The target is a 4Fe4S-binding SPASM domain-containing protein, possibly just one domain of it, and the binder is a nanobody of 113 residues. All structures and changes in binding described here come from computation, not from experiment.

Target sequence: MTSDEKLAFIKEVYRLKKIFPELNVTTNDPLKCLFRGKNDTGKEGELVFDGCGAAVITFNVNSDGVMTPCALLDVPMMRTFSLSIEEMNEQYRNNSIVRNMLEMNLKGKCGGCHLKYQCGGCRARALIQNNDLFGEDPHCWL

Starting design: QVQLQESGGGLVQPGGSLRLSCAASGTSHHHPLMGWYRQAPGKERELVASILDNGGAIYAESVEGRFTISRDNVKNTLYLQMNSLKPEDTAMYYCRDELEDSWGQGTQVTVSS

Computed backbone of the complex, before any changes:
Amino acid sequence: MTSDEKLAFIKEVYRLKKIFPELNVTTNDPLKCLFRGKNDTGKEGELVFDGCGAAVITFNVNSDGVMTPCALLDVPMMRTFSLSIEEMNEQYRNNSIVRNMLEMNLKGKCGGCHLKYQCGGCRARALIQNNDLFGEDPHCWL
Amino acid sequence: QVQLQESGGGLVQPGGSLRLSCAASGTSHHHPLMGWYRQAPGKERELVASILDNGGAIYAESVEGRFTISRDNVKNTLYLQMNSLKPEDTAMYYCRDELEDSWGQGTQVTVSS
């Protein structure tokens, strides 16, 4: 999917939301943040983070107990099965991927983007298409 | 299980360079996320750089542009090239396999005139 096709897709999501306001038409693509604008929020005056939650507000644990930043990312972060909750919290908070994502230390267009703390692009697309977990999102039309 | 052995530390003058090495051995032969950490006296251990097995790297702001992390997946060896060293880089440097949460014993880097 090209960046023009991604733009067209997200435009279509917002068109359908207007036509069918009683339906919950939505997308989990982080690039939807580009359509909210500075003052476009889900509630009065509130800014909404729509960005990629990988290794920050979500994570995945595989059936063998290996934690990854999200279900789409095959990047082993830590083993979990033998850890107490306290040990798991300590290792998670000290994981280099987690720390980098918390700081939003990204490269390319995403690193210099004025929306980086609200968006950050998709980390899975950056890794899968450009082999750079912290690179720019290749689908971004900006 | 993984065992990590660091080498390459030493005393160097400001502006100098050092190259640290970390050999990984043991039953695990896949090390998907490796990193260098450092701890100066009286300070907390901090991330210096980490690298994925596909070459993607993370650097702390304090070392970006001066340090380069790299790895040899055939030799299971992690490297840290440290250029333009400053006195504030003085610390014990540790190699870590993040998946296994395994640490080496550390190698001392001292930068002073």

Residues are numbered sequentially along each chain, not by an antibody scheme. In the starting model, the binder's CDR3 does much of the work. Its Glu98 hydrogen-bonds to target Asn95 and Ser96, Leu99 lies against target Pro76, Met78 and Arg79, Glu100 forms a salt bridge with that arginine, and Asp101 hydrogen-bonds to target Gln91. Binder Arg96 and Tyr37 bond to the backbone of target Asn94.

From CDR1, Pro32 and Leu33 touch target Pro76 and Ile97, respectively. CDR2 runs from Ser50, bonded to target Ser96, through Leu52 and Asn54, by target Leu133 and Asn131, to Ile58, which rests on target Ser96, Asn100 and Phe134. Each step makes substitutions in the baseline, the best design so far.

## Step 1: P32D, S50G, L99Q

With P32D, S50G and L99Q, predicted affinity falls sharply. The variant cannot be placed reliably on the target, so only the old contacts offer clues. Binder Pro32 and Leu99 both give target Pro76 a nonpolar neighbour, and both become polar. Glycine also lacks the hydroxyl with which binder Ser50 bonds to target Ser96.

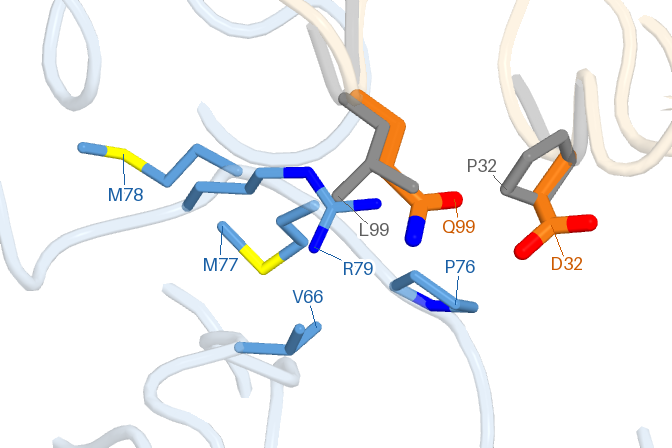
L99Q and P32D laid onto the baseline pose near target Pro76, Met78 and Arg79, with old side chains gray, new ones orange and target residues blue. Here and below, any dashes link polar atoms that lie close in one sampled model; the text goes by what most predictions agree on, which may be fewer bonds.

## Step 2: L33P, G55Y

L33P and G55Y together bring a large decrease in predicted affinity, and no dependable pose emerges. Binder Leu33 touches target Ile97 in the baseline, while Gly55 has no lasting partner. Adding a proline and removing a glycine both restrict the backbone, which may disturb the loops in this setting.

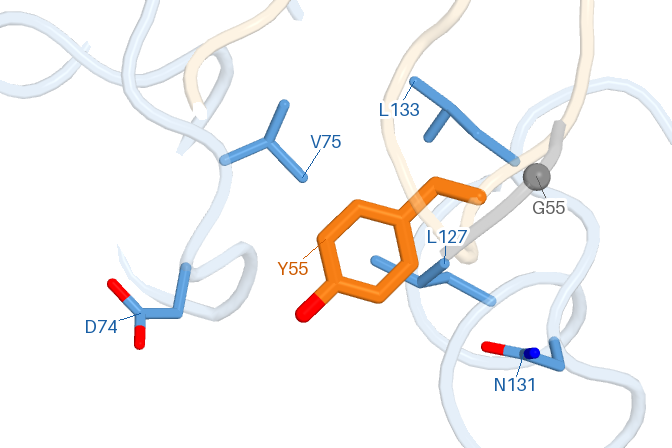
G55Y overlaid on the baseline pose, near target Val75, Leu127, Asn131 and Leu133.

## Step 3: A57P, I58L

After A57P and I58L, predicted affinity falls. Binder Ala57 only grazes target Lys107, but Ile58 sits against target Ser96, Asn100 and Phe134. Leucine keeps that side chain's size and nonpolar character, so the proline may be the more disruptive change, though the uncertain pose leaves this open.

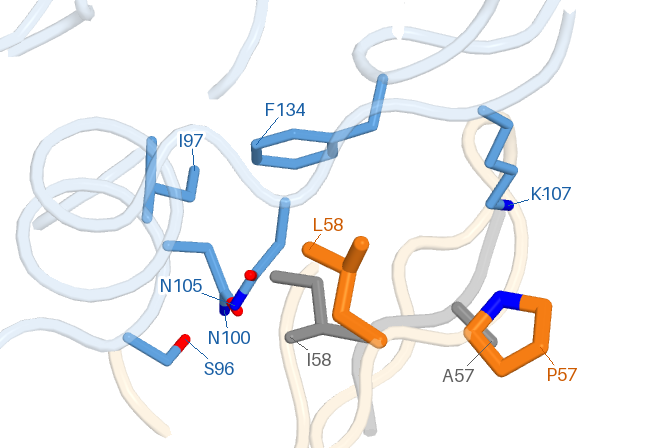
I58L and A57P with target Ser96, Asn100, Lys107 and Phe134.

## Step 4: N54F, G55Y, E98D

The substitutions are N54F, G55Y and E98D, and predicted affinity drops steeply. No binding position is well supported. Phenylalanine cannot reproduce the hydrogen bond from binder Asn54 to target Asn131, and two adjacent rings may crowd CDR2. Aspartate keeps the charge of binder Glu98 but has less reach toward target Asn95 and Ser96.

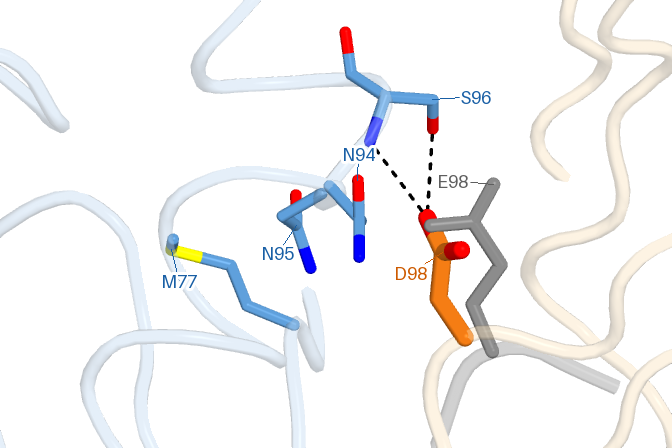
E98D beside target Met77, Asn94, Asn95 and Ser96.

## Step 5: L52F, N54F, E98D

Combining L52F, N54F and E98D greatly decreases predicted affinity, again without a trustworthy pose. Rings replace binder Leu52, which touches target Leu133, and binder Asn54, which bonds to target Asn131. That loop may not accommodate the bulk, but E98D is also shared with step 4, so the causes cannot be separated.

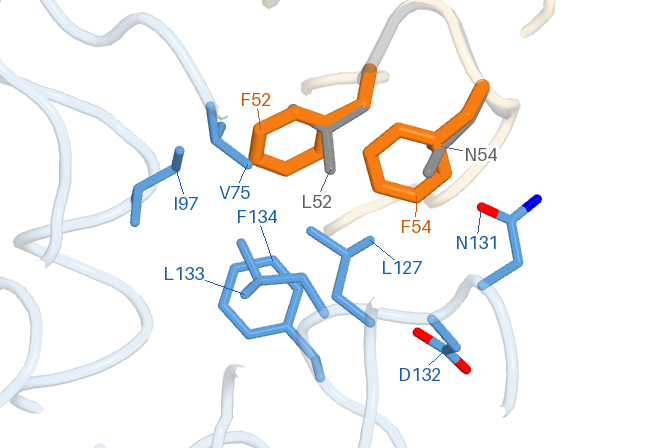
N54F and L52F superimposed on the baseline pose, by target Asn131, Leu133 and Phe134.

## Step 6: L33P, I58L, E98D

With L33P, I58L and E98D, predicted affinity rises sharply, and this variant becomes the baseline. Binder Pro33 meets target Pro76, whereas the leucine met target Ile97, and binder Pro32 gives up its own contact with that target proline. Binder Leu58 stays on target Asn100 and Phe134 but leaves Ser96. Binder Asp98 keeps hydrogen bonds to the side chain and backbone of target Ser96, and now simply rests against target Asn95.

The changes spread further. Binder framework residues Tyr37, Arg45 and Leu47 engage target Arg99, binder Ser50 switches its hydrogen bond from target Ser96 to Asn100, and binder Asn54 no longer packs against target Asn131. The shorter acid and reshaped loops may let the nanobody settle differently against the target helix. No substitution can be credited alone, and each has already appeared in a variant with lower predicted affinity, so the combination seems to matter.

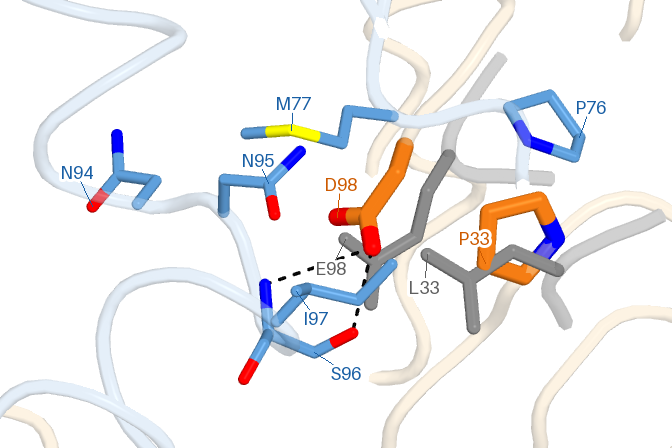
E98D and L33P with target Pro76, Asn95, Ser96 and Ile97.

## Step 7: S50L, L99R

S50L and L99R, made in the new baseline, cause a steep fall in predicted affinity and leave the pose unresolved. Leucine cannot make binder Ser50's hydrogen bond to target Asn100. Arginine brings charge to where binder Leu99 covers target Pro76 and Met78, and target Arg79 nearby may repel it.

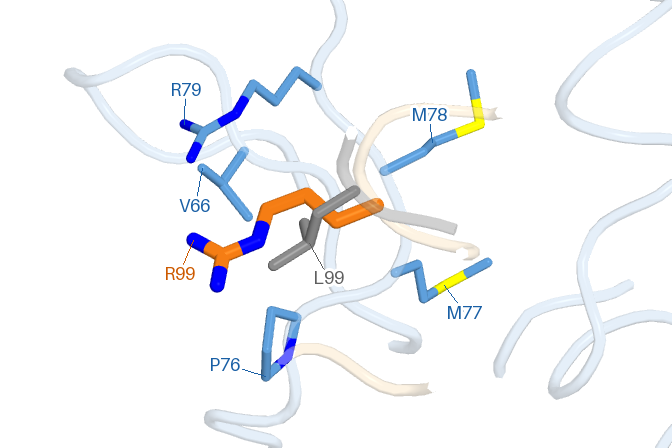
L99R placed on the baseline pose, near target Pro76, Met78 and Arg79.

## Step 8: S50D, D53T, R96K

For S50D, D53T and R96K, predicted affinity decreases markedly. Binder Ser50 bonds to target Asn100, binder Asp53 touches target Pro76, and binder Arg96 lies against target Asn94. Burying a charge in place of the serine could be costly, but without a reliable pose that remains a guess.

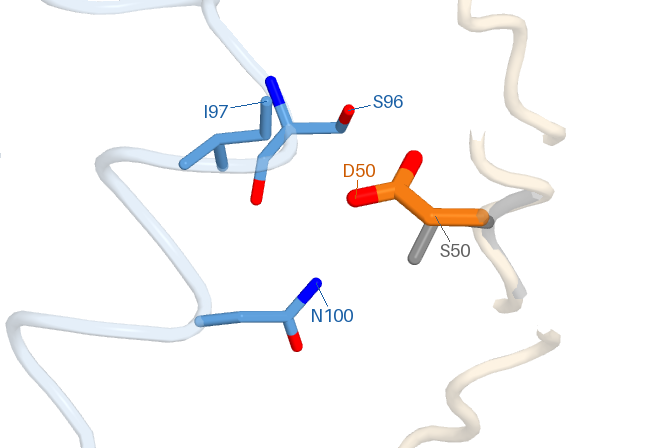
S50D overlaid on the baseline pose, beside target Ser96, Ile97 and Asn100.

## Step 9: S50G, D101G

Predicted affinity decreases with S50G and D101G. Binder position 50 loses its hydrogen bond to target Asn100, and position 101 loses its bond to target Gln91, now only brushing it. Binder Leu99 also leaves target Pro76. New contacts, including a hydrogen bond from binder Ser28 to target Arg79, apparently fail to make up for these and other losses.

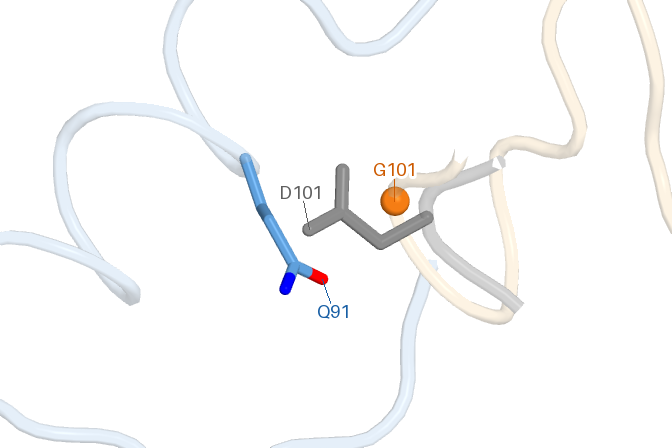
D101G next to target Gln91.

## Step 10: A57G, Y59K, E100G

With A57G, Y59K and E100G in place, predicted affinity falls. Binder Gly57 keeps the alanine's backbone hydrogen bond to target Lys107, which needs no side chain. Binder Lys59, however, loses the tyrosine's backbone bond to target Asn105, and binder Gly100 cannot form the salt bridge with target Arg79. Either loss could outweigh the new touch between binder Leu58 and target Asn105.

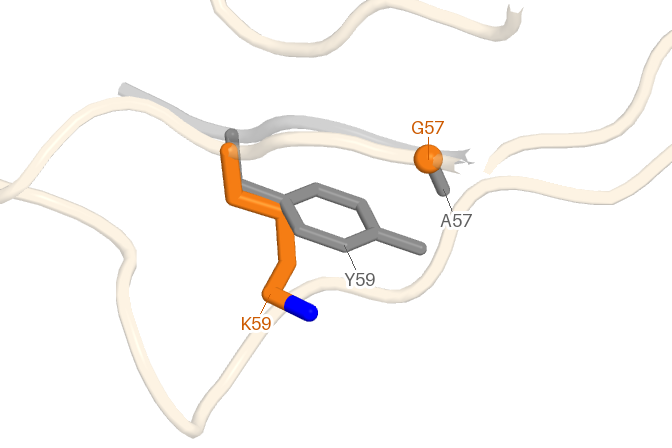
A57G and Y59K, with no target residue close enough to be drawn.

## Step 11: L58K, D98Y

L58K with D98Y produces a large fall in predicted affinity, and the model finds no convincing placement. Lysine puts a charge where binder Leu58 meets target Asn100 and Phe134. Tyrosine is much larger than binder Asp98 and is unlikely to reproduce its close hydrogen bonding to target Ser96.

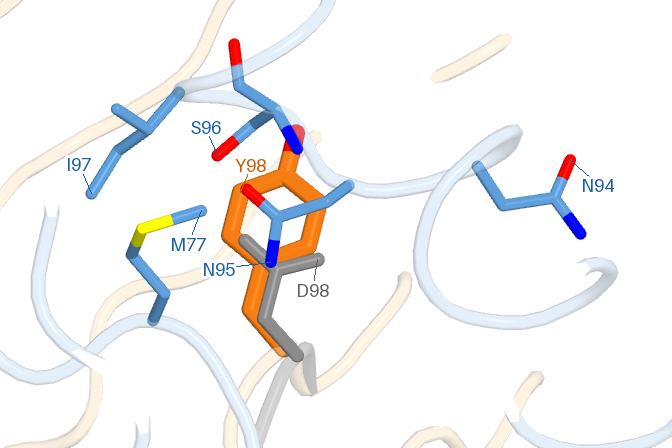
D98Y laid onto the baseline pose, among target Asn94, Asn95, Ser96 and Ile97.

## Step 12: L58W, L99Q, E100N

On introducing L58W, L99Q and E100N, predicted affinity drops heavily and the pose is uncertain. Tryptophan may be too large for binder Leu58's place by target Phe134. The two amides remove binder Leu99's nonpolar fit to target Pro76 and Met78, and the charge that pairs binder Glu100 with target Arg79.

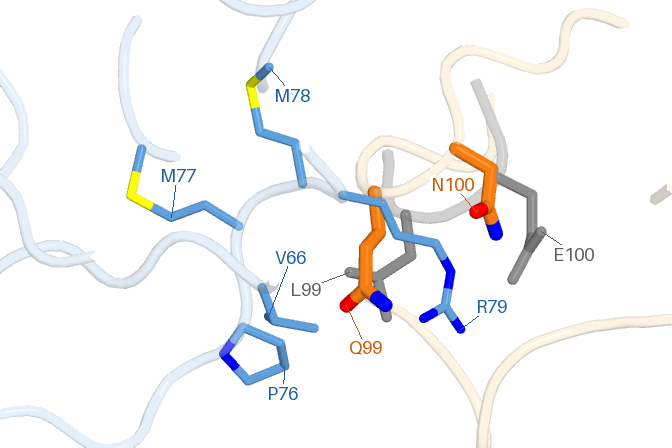
L99Q and E100N superimposed on the baseline pose, near target Pro76, Met78 and Arg79.

## Step 13: D98H, L99Y

The pair D98H and L99Y sharply decreases predicted affinity. With no credible pose, the explanation is tentative. Histidine lacks the carboxylate that binder Asp98 offers target Ser96, and a flat tyrosine ring may fit target Pro76 and Met78 less well than binder Leu99 does.

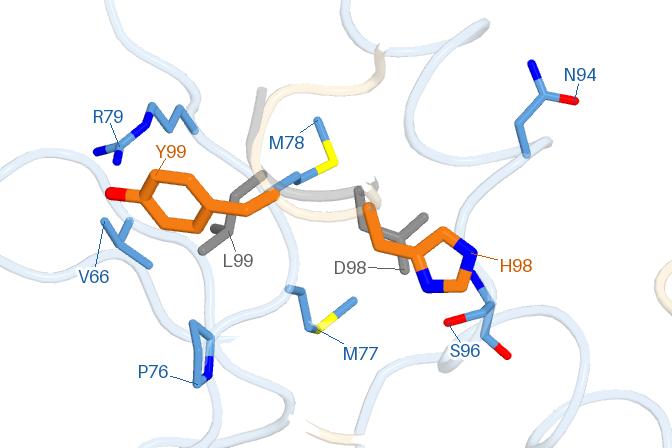
D98H and L99Y on the baseline pose, with target Pro76, Met78, Asn94 and Ser96.

## Step 14: R96H, L99D, E100D

R96H, L99D and E100D lead to a steep decrease in predicted affinity, with no settled binding position. Binder Arg96, against target Asn94, and binder Glu100, paired with target Arg79, both get shorter. Replacing binder Leu99 with an acid might seem to suit that target arginine, but it also sets a charge against nonpolar target Pro76 and Met78.

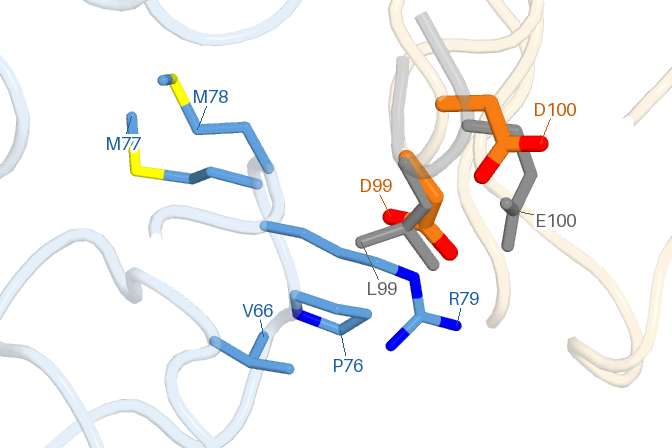
L99D and E100D overlaid on the baseline pose, by target Pro76, Met78 and Arg79.

## Step 15: L58R, L99G, E100K

With L58R, L99G and E100K, predicted affinity falls a long way, and the nanobody cannot be positioned with confidence. The binder gives up the leucines facing target Phe134 and Met78, and a positive charge replaces the acid opposite target Arg79. Lost packing and repulsion are both plausible causes.

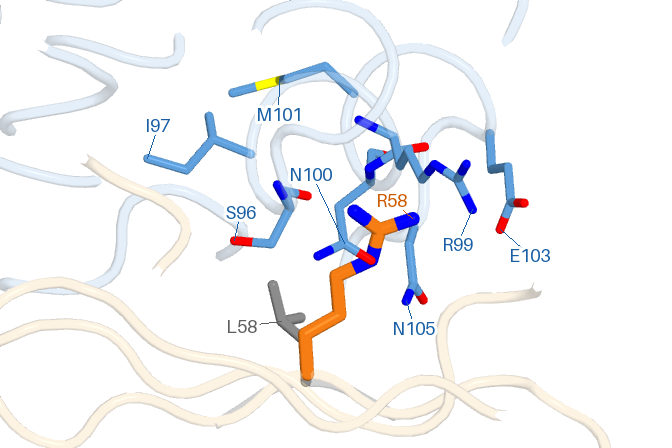
L58R placed on the baseline pose, near target Ser96, Arg99, Asn100 and Asn105.

## Step 16: L58T, L99N

Making L58T and L99N decreases predicted affinity greatly and yields no reliable pose. Neither adds charge or bulk. This suggests that more polar side chains are themselves a poor match for the surfaces the binder's leucines cover, around target Phe134 and target Pro76 and Met78.

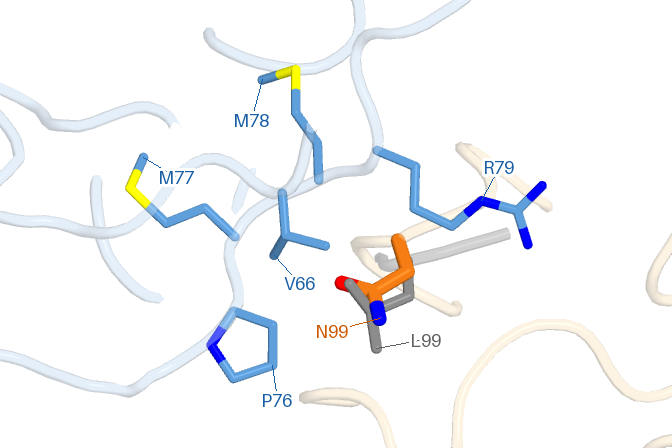
L99N with target Val66, Pro76, Met78 and Arg79.

## Step 17: H29F, G55Y

With H29F and G55Y, predicted affinity increases, and both are carried into the baseline. Binder Phe29 only skims target Arg79, as the histidine did. Where the glycine had no stable partner, binder Tyr55 rests against target Phe134 and makes a backbone hydrogen bond to target Lys107.

Neighbouring binder Asn54 gains contact with target Val75 and a backbone-to-backbone bond with target Leu133, while binder Leu52 leaves target Ile97 and Leu133. Binder Tyr37 trades its contact with target Arg99 for a bond to the backbone of target Ser96. The new aromatic packing is a plausible source of the gain, though neither substitution is tested alone. G55Y also features in steps 2 and 4, so its value probably depends on the surrounding sequence.

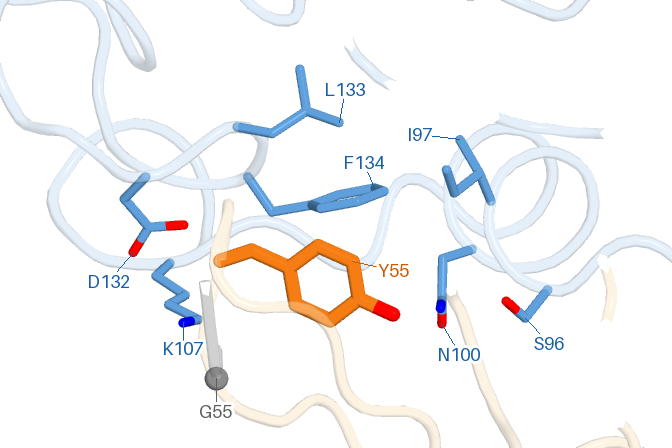
G55Y with the old binder laid onto the new pose, near target Asn100, Lys107, Leu133 and Phe134.

## Step 18: S50I, Y59N

After S50I and Y59N, predicted affinity falls sharply and the pose is in doubt. Isoleucine adds bulk and cannot keep binder Ser50's hydrogen bond to target Asn100. Binder Tyr59 bonds to target Asn105 through its backbone, so its ring may matter indirectly, by supporting the shape of CDR2.

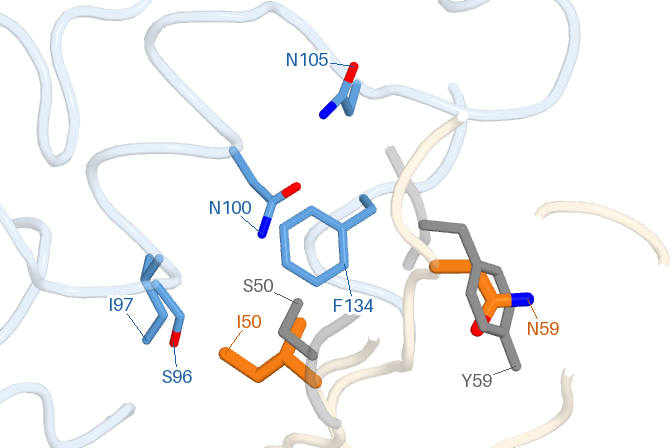
S50I and Y59N with target Ser96, Asn100, Asn105 and Phe134.

## The final design and what the target wants

The best design is that of step 17, carrying H29F, L33P, G55Y, I58L and E98D. Its predicted affinity is far above that of the starting design, although its modelled interface is only moderately certain.

Final design: QVQLQESGGGLVQPGGSLRLSCAASGTSFHHPPMGWYRQAPGKERELVASILDNYGALYAESVEGRFTISRDNVKNTLYLQMNSLKPEDTAMYYCRDDLEDSWGQGTQVTVSS

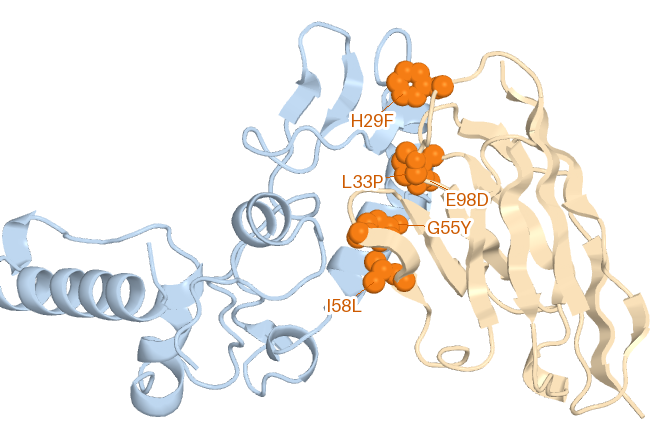
The whole final complex, with the target pale blue, the binder pale orange and the side chains that differ from the start as orange spheres.

The predictions favor nonpolar cover at two places. Binder Pro33 and Leu99 sit on target Pro76, with the leucine extending to target Met78 and Arg79. Binder Leu58 and Tyr55 meet target Phe134. Every variant that replaces Leu99, or puts a charged, polar or much larger residue at 58, shows a large fall in predicted affinity.

Around these patches, the predictions favor well-matched polar groups on the binder: a short acid at 98 for target Ser96, a small hydroxyl at 50 for target Asn100, glutamate at 100 for target Arg79, and aspartate at 101 for target Gln91. Binder Asn54 and Tyr59 add backbone bonds to target Leu133 and Asn105, while binder Tyr37, Arg45, Leu47 and Arg96 hold the target stretch from Asn94 to Arg99.

They disfavor rings at binder positions 54 and 98, any tested replacement of binder Ser50, and loss of the acid facing target Arg79. Because every step changes several residues, these preferences are inferences, and a substitution that fares badly in one combination can still belong in another.